Antibody mutations against a Polynucleobacter cupin domain-containing protein

The target is a cupin domain-containing protein from Polynucleobacter: MDQEIFKLALLEKGLPEPILIERKAGQMGEHSHPFEANALILDGNITLTIDGFSTQYNPGDVFHLLPHIKHSESYGPQGVQYLVSRKEAKN

The starting antibody Fv, numbered sequentially along each chain (H: heavy, L: light; target residues have no prefix), is: VH: EVQLVESGGGLVQPGGSLRLSCAASGFTFSDYLMNWVRQAPGKGLEWVSYISRRGTVIYYADSVKGRFTISRDNAKNSLYLQMNSLRAEDTAVYYCARNLELGDGYTVQGHIGYWGQGTLVTVSS VL: DIVMTQSPLSLPVTPGEPASISCRSSQSLFDSDDYSLLDWYLQKPGQSPQLLIYLRSKRASGVPDRFSGSGSGTDFTLKISRVEAEDVGVYYCMQFSGPHTFGQGTRLEIK

Modelled complex:
């Protein structure tokens, strides 16, 4: 997905303007967030593991995490750069 | 050791153009997101624009969208701001600024850790 | 844009006394267990700005431990436990939950 198309899709859905995140090669253990995340990968890669199932996201891929979903993350040998829209969960 | 040196400021008439430059040294320029921040005389800070390390992500303040263009040349360790259709309210000291690198990688668009000395732009008839 | 409102705008302080600066945002700065998208900056007289506190409460390198940041949601506070003469300047909060915006600044002066 193109960066400008991603931003327009967020705007159409009433989702917040995305922020740029960069991570070095490495991993983050299982955790969760009180926010919904929609992310577009720009460079490198990230692997999300949810309930034992791993999915790798490469440049142009989008991932969606609902609030409070437990997941772990790993970042490829060149790290990862992505745009992420974060919307705080209601209630 | 990190040094950011702005240049290209000066006096310009409303409707005119200027190109600001920022020369970077003491760090690997291509690894960092870069910002322009301005401060009108006697006033507070106003963020203007940032550009990601590879130039693929660019954001502008609403006050400058369509008039200003940020760019970088990583081979020359240089950051630029092309300012067109200048207005009196664009009069300010313009700072070149670099973000921190965070070990946890939480954000790269905030945490403006290193600032140049600034270059004055005066827009006056 | 997210509006950042600082108070007080002017803060005269006697050296050795504590100081507190408030910053309020027009929207939540998307708080989590480890993160609020808020930084604090100091501009000393005649100098460029410098980062003091990032992510609400983390001190930048070289910042004394008398400086602390706290808050959540829309309400944030910078505290100086004992003001020293070198702390004179203008303090700005900045949000980066959307396009960056600064507060209007708080001028800290020695009485």
């Amino acid at each position: 997905m193109d960066q400008e198309i991603f931003k327009l899709a967020l705007l159409e859905k009433g989702l917040p303007e995305p922020i740029l995140i960069e991570r070095k090669a490495g991993q983050m253990g299982e955790h969760s967030h009180p926010f919904e995340a929609n992310a577009l990968i720009l460079d490198g890669n990230i692997t999300l593991t949810i309930d034992g199932f791993s999915t790798q996201y490469n440049p142009g891929d989008v991932f969606h995490l609902l609030p409070h979903i437990k997941h772990s993350e790993s970042y490829g040998p060149q790290g990862v750069q992505y745009l992420v829209s974060r919307k705080e969960a209601k209630n | 050791e990190v040094q950011l040196v702005e240049s290209g400021g000066g006096l310009v008439q409303p409707g005119g153009s200027l190109r600001l430059s920022c020369a970077a040294s003491g760090f690997t320029f291509s690894d960092y997101l870069m910002n322009w921040v301005r401060q009108a005389p006697g006033k507070g800070l106003e963020w203007v624009s940032y550009i990601s390390r590879r130039g693929t992500v660019i954001y502008y303040a609403d006050s400058v969208k369509g008039r200003f263009t940020i760019s970088r040349d990583n081979a020359k360790n240089s950051l630029y701001l092309q300012m067109n259709s200048l207005r009196a309210e664009d009069t300010a000291v313009y700072y070149c600024a670099r973000n921190l690198e965070l070990g946890d990688g939480y954000t790269v668009q905030g945490h403006i850790g290193y600032w140049g000395q600034g270059t004055l732009v005066t827009v006056s008839s | 844009d997210i509006v950042m409102t600082q108070s007080p705008l002017s803060l005269p302080v006697t050296p050795g006394e504590p100081a507190s600066i408030s910053c309020r945002s027009s929207q939540s700065l998307f708080d989590s267990d480890d993160y609020s998208l808020l930084d604090w900056y100091l501009q000393k007289p005649g100098q460029s700005p410098q980062l003091l506190i990032y992510l609400r409460s983390k001190r930048a390198s070289g910042v004394p431990d008398r400086f602390s940041g706290s808050g959540s949601g829309t309400d944030f506070t910078l505290k100086i436990s004992r003001v020293e003469a070198e702390d004179v300047g203008v303090y700005y909060c900045m949000q980066f939950s959307g396009p960056h915006t600064f507060g209007q600044g708080t001028r800290l002066e020695i009485k």

Every structure and every effect on binding here is a computational prediction, not a measurement.

Could H:E101D, H:Y106V, H:V108W and L:F30Y boost the antibody's affinity? In CDR-H3, H:Glu101 forms a salt bridge with Lys24, H:Tyr106 grazes Ile21 and Arg86, and H:Val108 rests on Glu22. In CDR-L1, L:Phe30 lies against Phe35 and Glu88. No, predicted binding falls. The complex cannot be placed reliably, leaving no contacts to explain why.

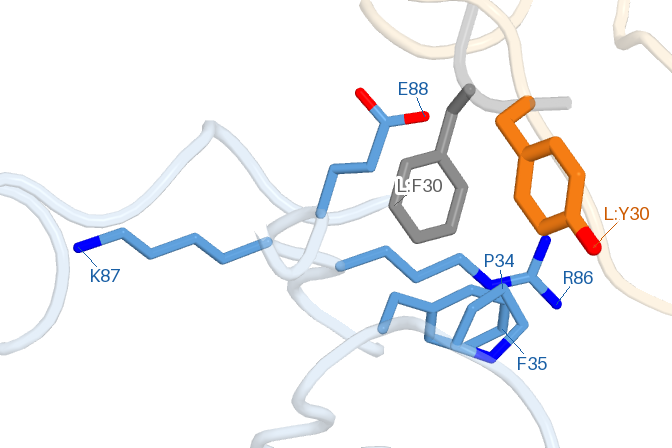
L:F30Y near Phe35 and Glu88, with the old side chain gray, the new one orange and target residues blue. Each close-up shows one of several predicted models, with close polar atoms joined by dashes; the discussion ignores those that don't recur across predictions.

In which direction do H:S52V and H:D104Y push binding? H:Ser52 in CDR-H2 brushes Leu20 and Gln81, and H:Asp104 in CDR-H3 just reaches Arg23. Downward, by prediction. No dependable arrangement emerges, and either mutation could be responsible.

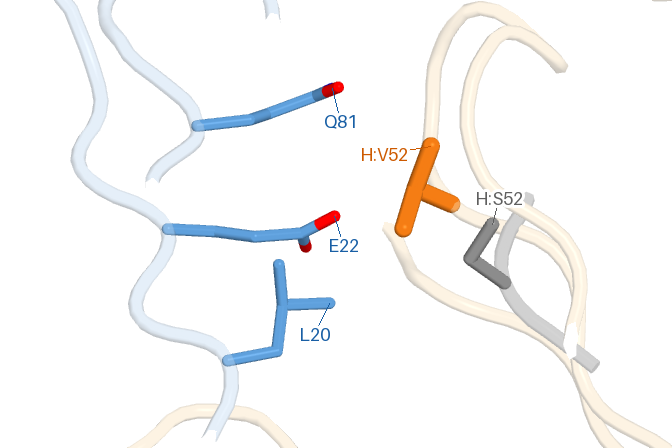
H:S52V near Leu20, Glu22 and Gln81.

Do H:S52F and H:Y59L affect binding? Besides the light touch of H:Ser52, CDR-H2 has H:Tyr59 resting on Glu17 and hydrogen bonding to the Pro18 backbone. They seem to: predicted binding weakens. The pose is uncertain, but leucine cannot make that bond, and phenylalanine may crowd the serine's place.

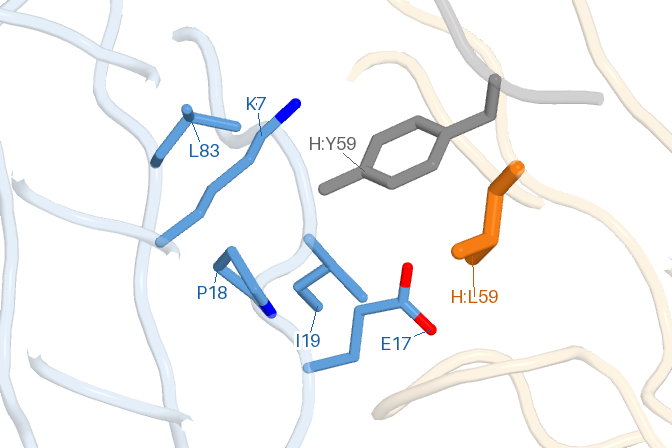
H:Y59L near Glu17 and Pro18.

Should H:V108K and L:S97R go into affinity maturation? H:Val108 sits against Glu22, while L:Ser97 in CDR-L3 skims Ile19. No; they are expected to undermine binding. With no trustworthy pose, one can only suspect that long, charged side chains suit the hydrophobic Ile19–Ile21 strand poorly.

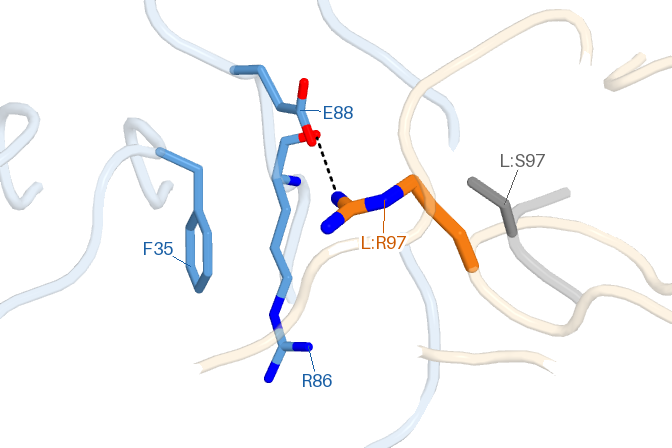
L:S97R with Phe35, Arg86 and Glu88.

What are H:R54K and H:T56L likely to do to binding? In CDR-H2, H:Arg54 forms a salt bridge with Asp43, and H:Thr56 makes a backbone hydrogen bond to Gln3 in a target helix. Likely nothing, the prediction says. Lysine keeps the bridge, while leucine keeps the bond and adds contact with Leu42. Similar chemistry may explain the tie, and the starting design remains the current lead.

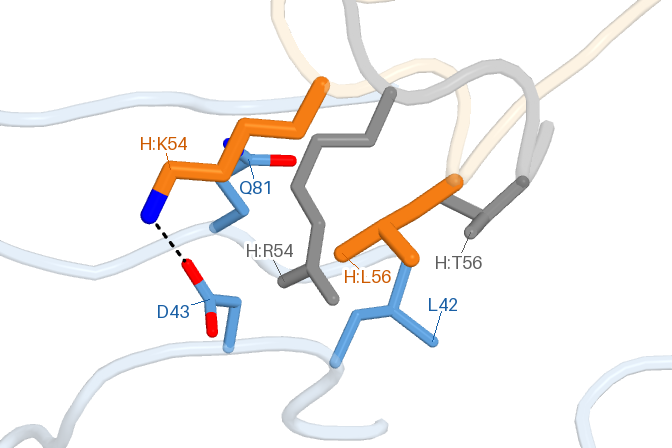
H:T56L and H:R54K near Leu42, Asp43 and Gln81.

Do H:R53S and H:G105Q make this a weaker binder? H:Arg53 in CDR-H2 lies on Glu22 and forms a salt bridge with it; H:Gly105 in CDR-H3 grazes Glu22 and Arg23. No, predicted binding is about unchanged. Serine loses steady contact and glutamine settles against Arg23, so either the bridge matters little or the changes offset each other.

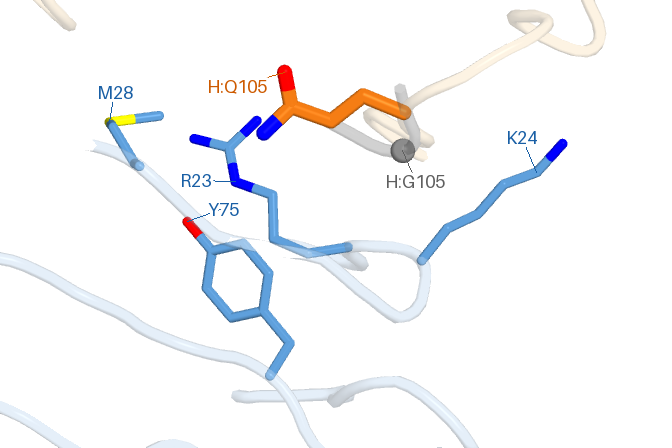
H:G105Q near Arg23 and Lys24, with the old binder overlaid on the new pose.

Could H:Y59D and H:D104Y raise affinity? H:Tyr59 contacts Glu17 and the Pro18 backbone, and H:Asp104 brushes Arg23. No, they are predicted to reduce it. The pose is unreliable, though aspartate would give up the aromatic ring and put a negative charge near Glu17.

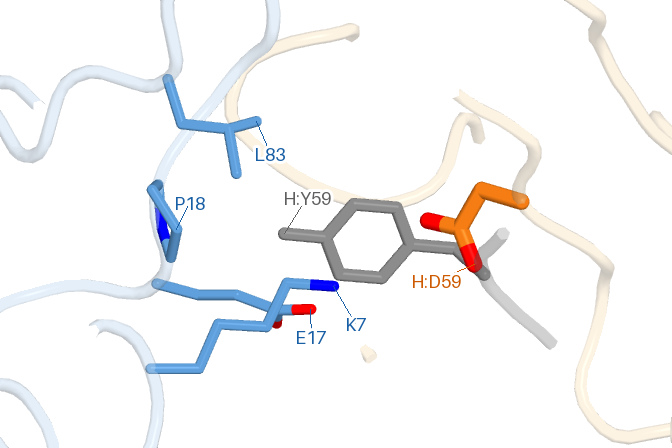
H:Y59D near Lys7, Glu17 and Pro18.

Which way does H:T56L alone push binding? The threonine's backbone hydrogen bonds to Gln3. Downward, in the model, with no convincing pose. Contacts do not explain why leucine is tolerated alongside H:R54K but not by itself.

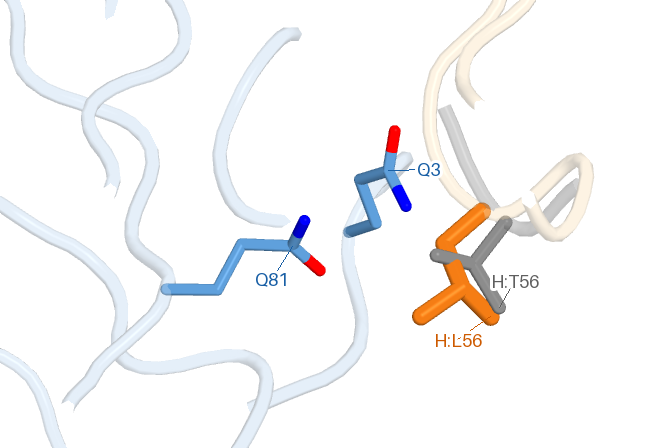
H:T56L near Gln3 and Gln81.

Is binding affected by H:L33I and H:T107V? H:Leu33 in CDR-H1 just reaches Leu20, and H:Thr107 in CDR-H3 skims Leu20 and Ile21. It doesn't appear to be, computationally. Isoleucine remains marginal, and valine forms a backbone-to-backbone hydrogen bond with Glu22. These conservative swaps probably change too little to matter.

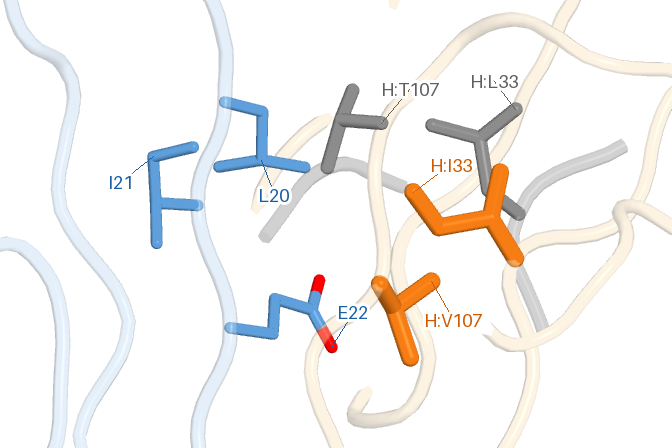
H:T107V and H:L33I near Leu20, Ile21 and Glu22.

Do H:R53D and H:Y106E belong in affinity maturation? H:Arg53 pairs with Glu22, and H:Tyr106 lightly touches Ile21 and Arg86. They are optional; modelled binding stays level, and neither is kept. Aspartate puts a like charge beside Glu22, while glutamate only grazes Glu22 and Arg23. This second tie without H:Arg53 suggests that its salt bridge is dispensable.

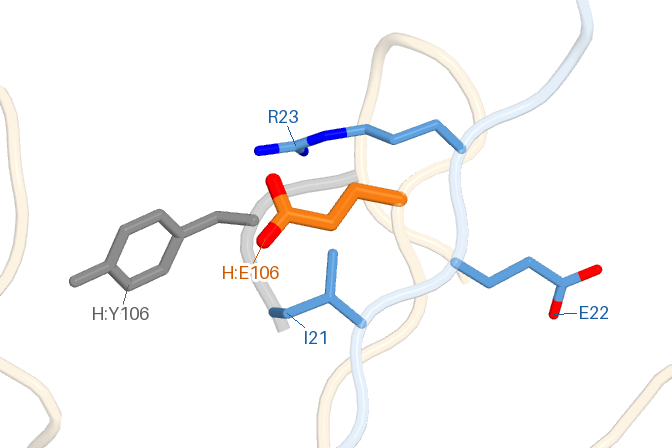
H:Y106E near Ile21, Glu22 and Arg23, with the old binder overlaid on the new pose.

What would H:R53G, H:D104P, H:G105K and L:F30S do to binding? The original heavy-chain residues meet Glu22 and Arg23, while L:Phe30 covers Phe35 and Glu88. They are predicted to diminish it. No reliable complex forms; proline may distort CDR-H3, or the lost aromatic ring may matter, but the causes cannot be separated.

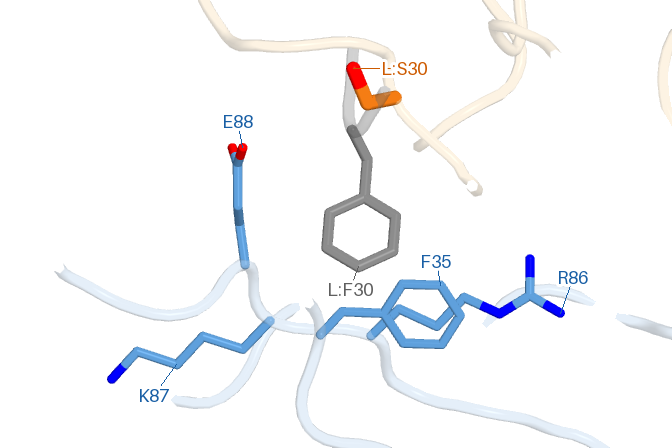
L:F30S near Phe35 and Glu88, with the variant overlaid on the earlier pose.

Does H:G105Q alone weaken the binder? The glycine makes only glancing contact with Glu22 and Arg23. No, computed binding holds steady. Glutamine makes a backbone hydrogen bond to Arg23, and H:Tyr106 now leans on Met28. The position seems to have room for glutamine without needing it, and the starting design is still the current lead.

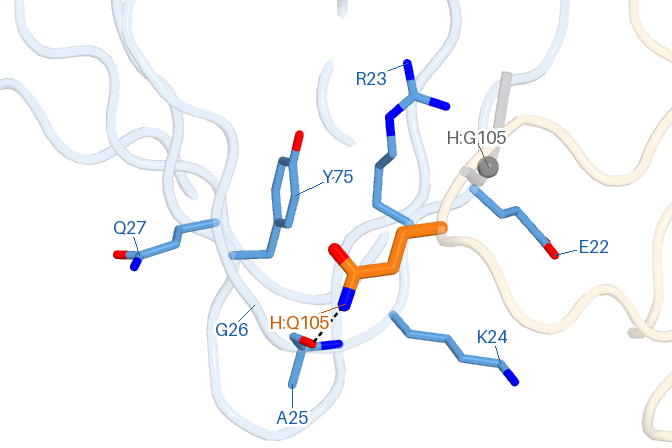
H:G105Q near Glu22, Arg23 and Lys24.

Could H:D104Y and H:Y106E boost affinity? H:Asp104 brushes Arg23, and H:Tyr106 skims Ile21 and Arg86. Yes, predicted binding rises greatly, and this becomes the current lead. H:Tyr104 lies on Met28, while H:Glu106 rests against Ile21 and Arg23 and forms a salt bridge with the latter. H:Arg53 trades its bridge to Glu22 for a backbone hydrogen bond, and H:Gln109 pairs backbones with Leu20.

Moving the acid along the loop plausibly lines it up with Arg23, while the ring finds a hydrophobic partner. Neither mutation brings a gain in its earlier combinations and neither is tested alone, so the credit belongs to the pair.

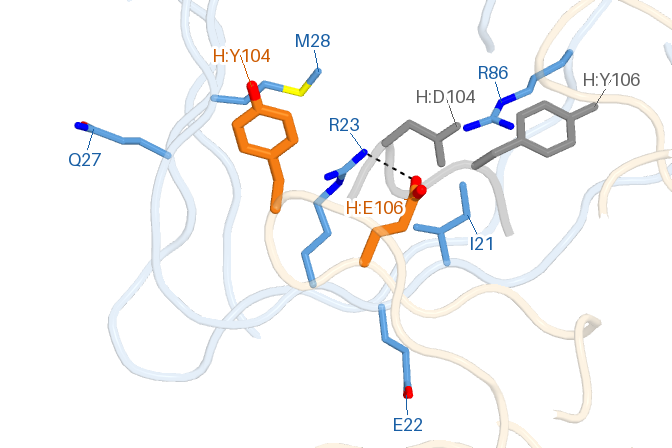
H:Y106E and H:D104Y near Ile21, Arg23 and Met28, with the old binder overlaid on the new pose.

In which direction does L:D31G move binding? This CDR-L1 aspartate sits just within reach of Glu88. Upward, by prediction, making a new current lead. Glycine also only grazes Glu88, but L:Tyr35 gains contact with Pro34, H:Tyr50 meets Leu20, and H:Arg53 hydrogen bonds to the Arg23 backbone. Removing an acid near Glu88 probably eases repulsion, and added flexibility may help the loop settle.

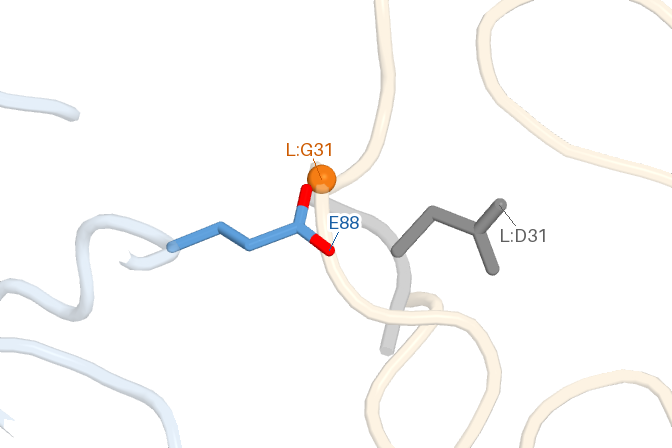
L:D31G beside Glu88.

Do H:R54K, H:T56L, H:V108I and L:R56A affect binding? In the current lead, H:Arg54 bridges to Asp43, H:Thr56 hydrogen bonds to Gln81, H:Val108 skims Ile19 through Ile21, and L:Arg56 in CDR-L2 has no steady contact. They seem to: predicted binding improves, and all four carry forward. Lysine keeps the bridge, leucine lies against Leu42 and Asp43 with a backbone hydrogen bond to Gln3, and H:Arg53 gains contact with Gln81. Isoleucine and alanine add no direct contacts. The extra packing may help, but H:R54K with H:T56L only ties in the starting design, so the gain probably depends on the other mutations, new or inherited.

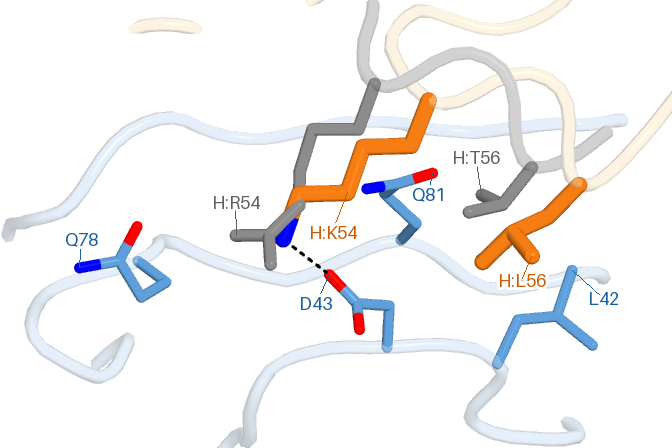
H:R54K and H:T56L near Leu42, Asp43 and Gln81.

Should H:K54S, H:V57L, H:E101Q and L:Y35L be taken into maturation? H:Lys54 and H:Glu101 bridge to Asp43 and Lys24, H:Val57 rests on Leu20, and L:Tyr35 covers His33, Pro34 and Phe35. No; they are predicted to undermine binding severely. There is no dependable pose, but losing both salt bridges and an aromatic contact at once is a plausible cause.

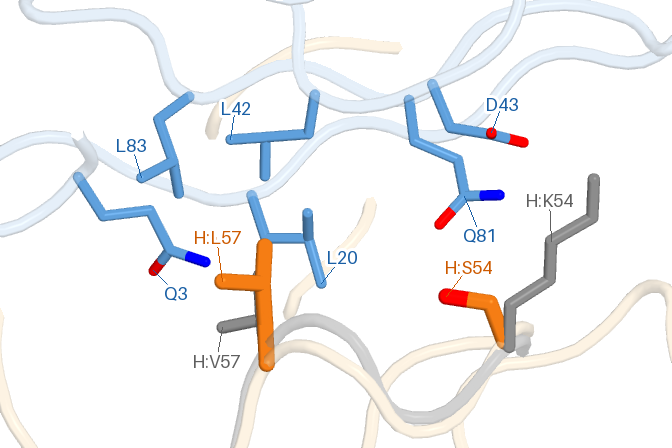
H:V57L and H:K54S near Leu20 and Asp43, with the variant overlaid on the earlier pose.

What are H:S52D, H:E106Q, H:I108Y and L:L37F likely to do? H:Ser52 brushes Leu20, Glu22 and Gln81, H:Glu106 pairs with Arg23, H:Ile108 skims Ile19 through Ile21, and L:Leu37 rests on Ile19. They sharply diminish predicted binding. The pose is again uncertain. Glutamine cannot keep the salt bridge, aspartate may repel Glu22, and the new rings may crowd Ile19.

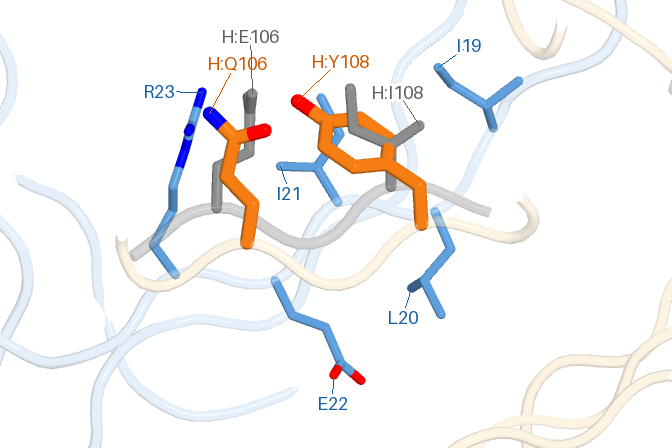
H:E106Q and H:I108Y along Ile19 through Arg23.

The best design overall carries H:R54K, H:T56L, H:D104Y, H:Y106E, H:V108I, L:D31G and L:R56A, and is predicted to bind far better than the start, with a confidently modelled interface: VH: EVQLVESGGGLVQPGGSLRLSCAASGFTFSDYLMNWVRQAPGKGLEWVSYISRKGLVIYYADSVKGRFTISRDNAKNSLYLQMNSLRAEDTAVYYCARNLELGYGETIQGHIGYWGQGTLVTVSS VL: DIVMTQSPLSLPVTPGEPASISCRSSQSLFGSDDYSLLDWYLQKPGQSPQLLIYLASKRASGVPDRFSGSGSGTDFTLKISRVEAEDVGVYYCMQFSGPHTFGQGTRLEIK

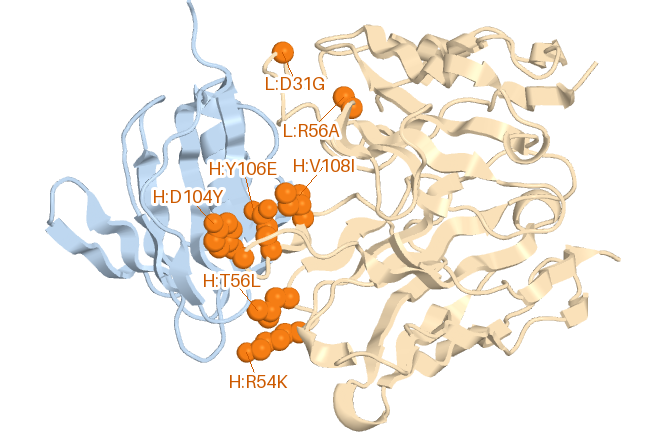
The final complex, with the target pale blue, the binder pale orange and side chains that differ from the start as orange spheres.

What does this target want from a binder? The predictions favor CDR-H3 running along the Ile19–Lys24 stretch, with H:Gly105, H:Thr107 and H:Gln109 pairing backbones with Lys24, Glu22 and Leu20. Around it, they favor acids at H:101 and H:106 for Lys24 and Arg23, a base at H:54 for Asp43, and tyrosine at H:104 against Met28. H:Leu33, H:Tyr50 and H:Val57 cover Leu20, L:Leu37 covers Ile19, and the rings of L:Phe30 and L:Tyr35 meet Phe35 and its surroundings. Leucine at H:56 suits Leu42 only in some combinations.

The predictions favor avoiding an acid at L:31 near Glu88, the one lesson a single improving mutation isolates. More tentatively, since these changes come in groups, they disfavor replacing H:Ser52 or H:Tyr59, putting aromatic or charged side chains at H:108, and neutralizing the charges facing Arg23, Lys24 and Asp43.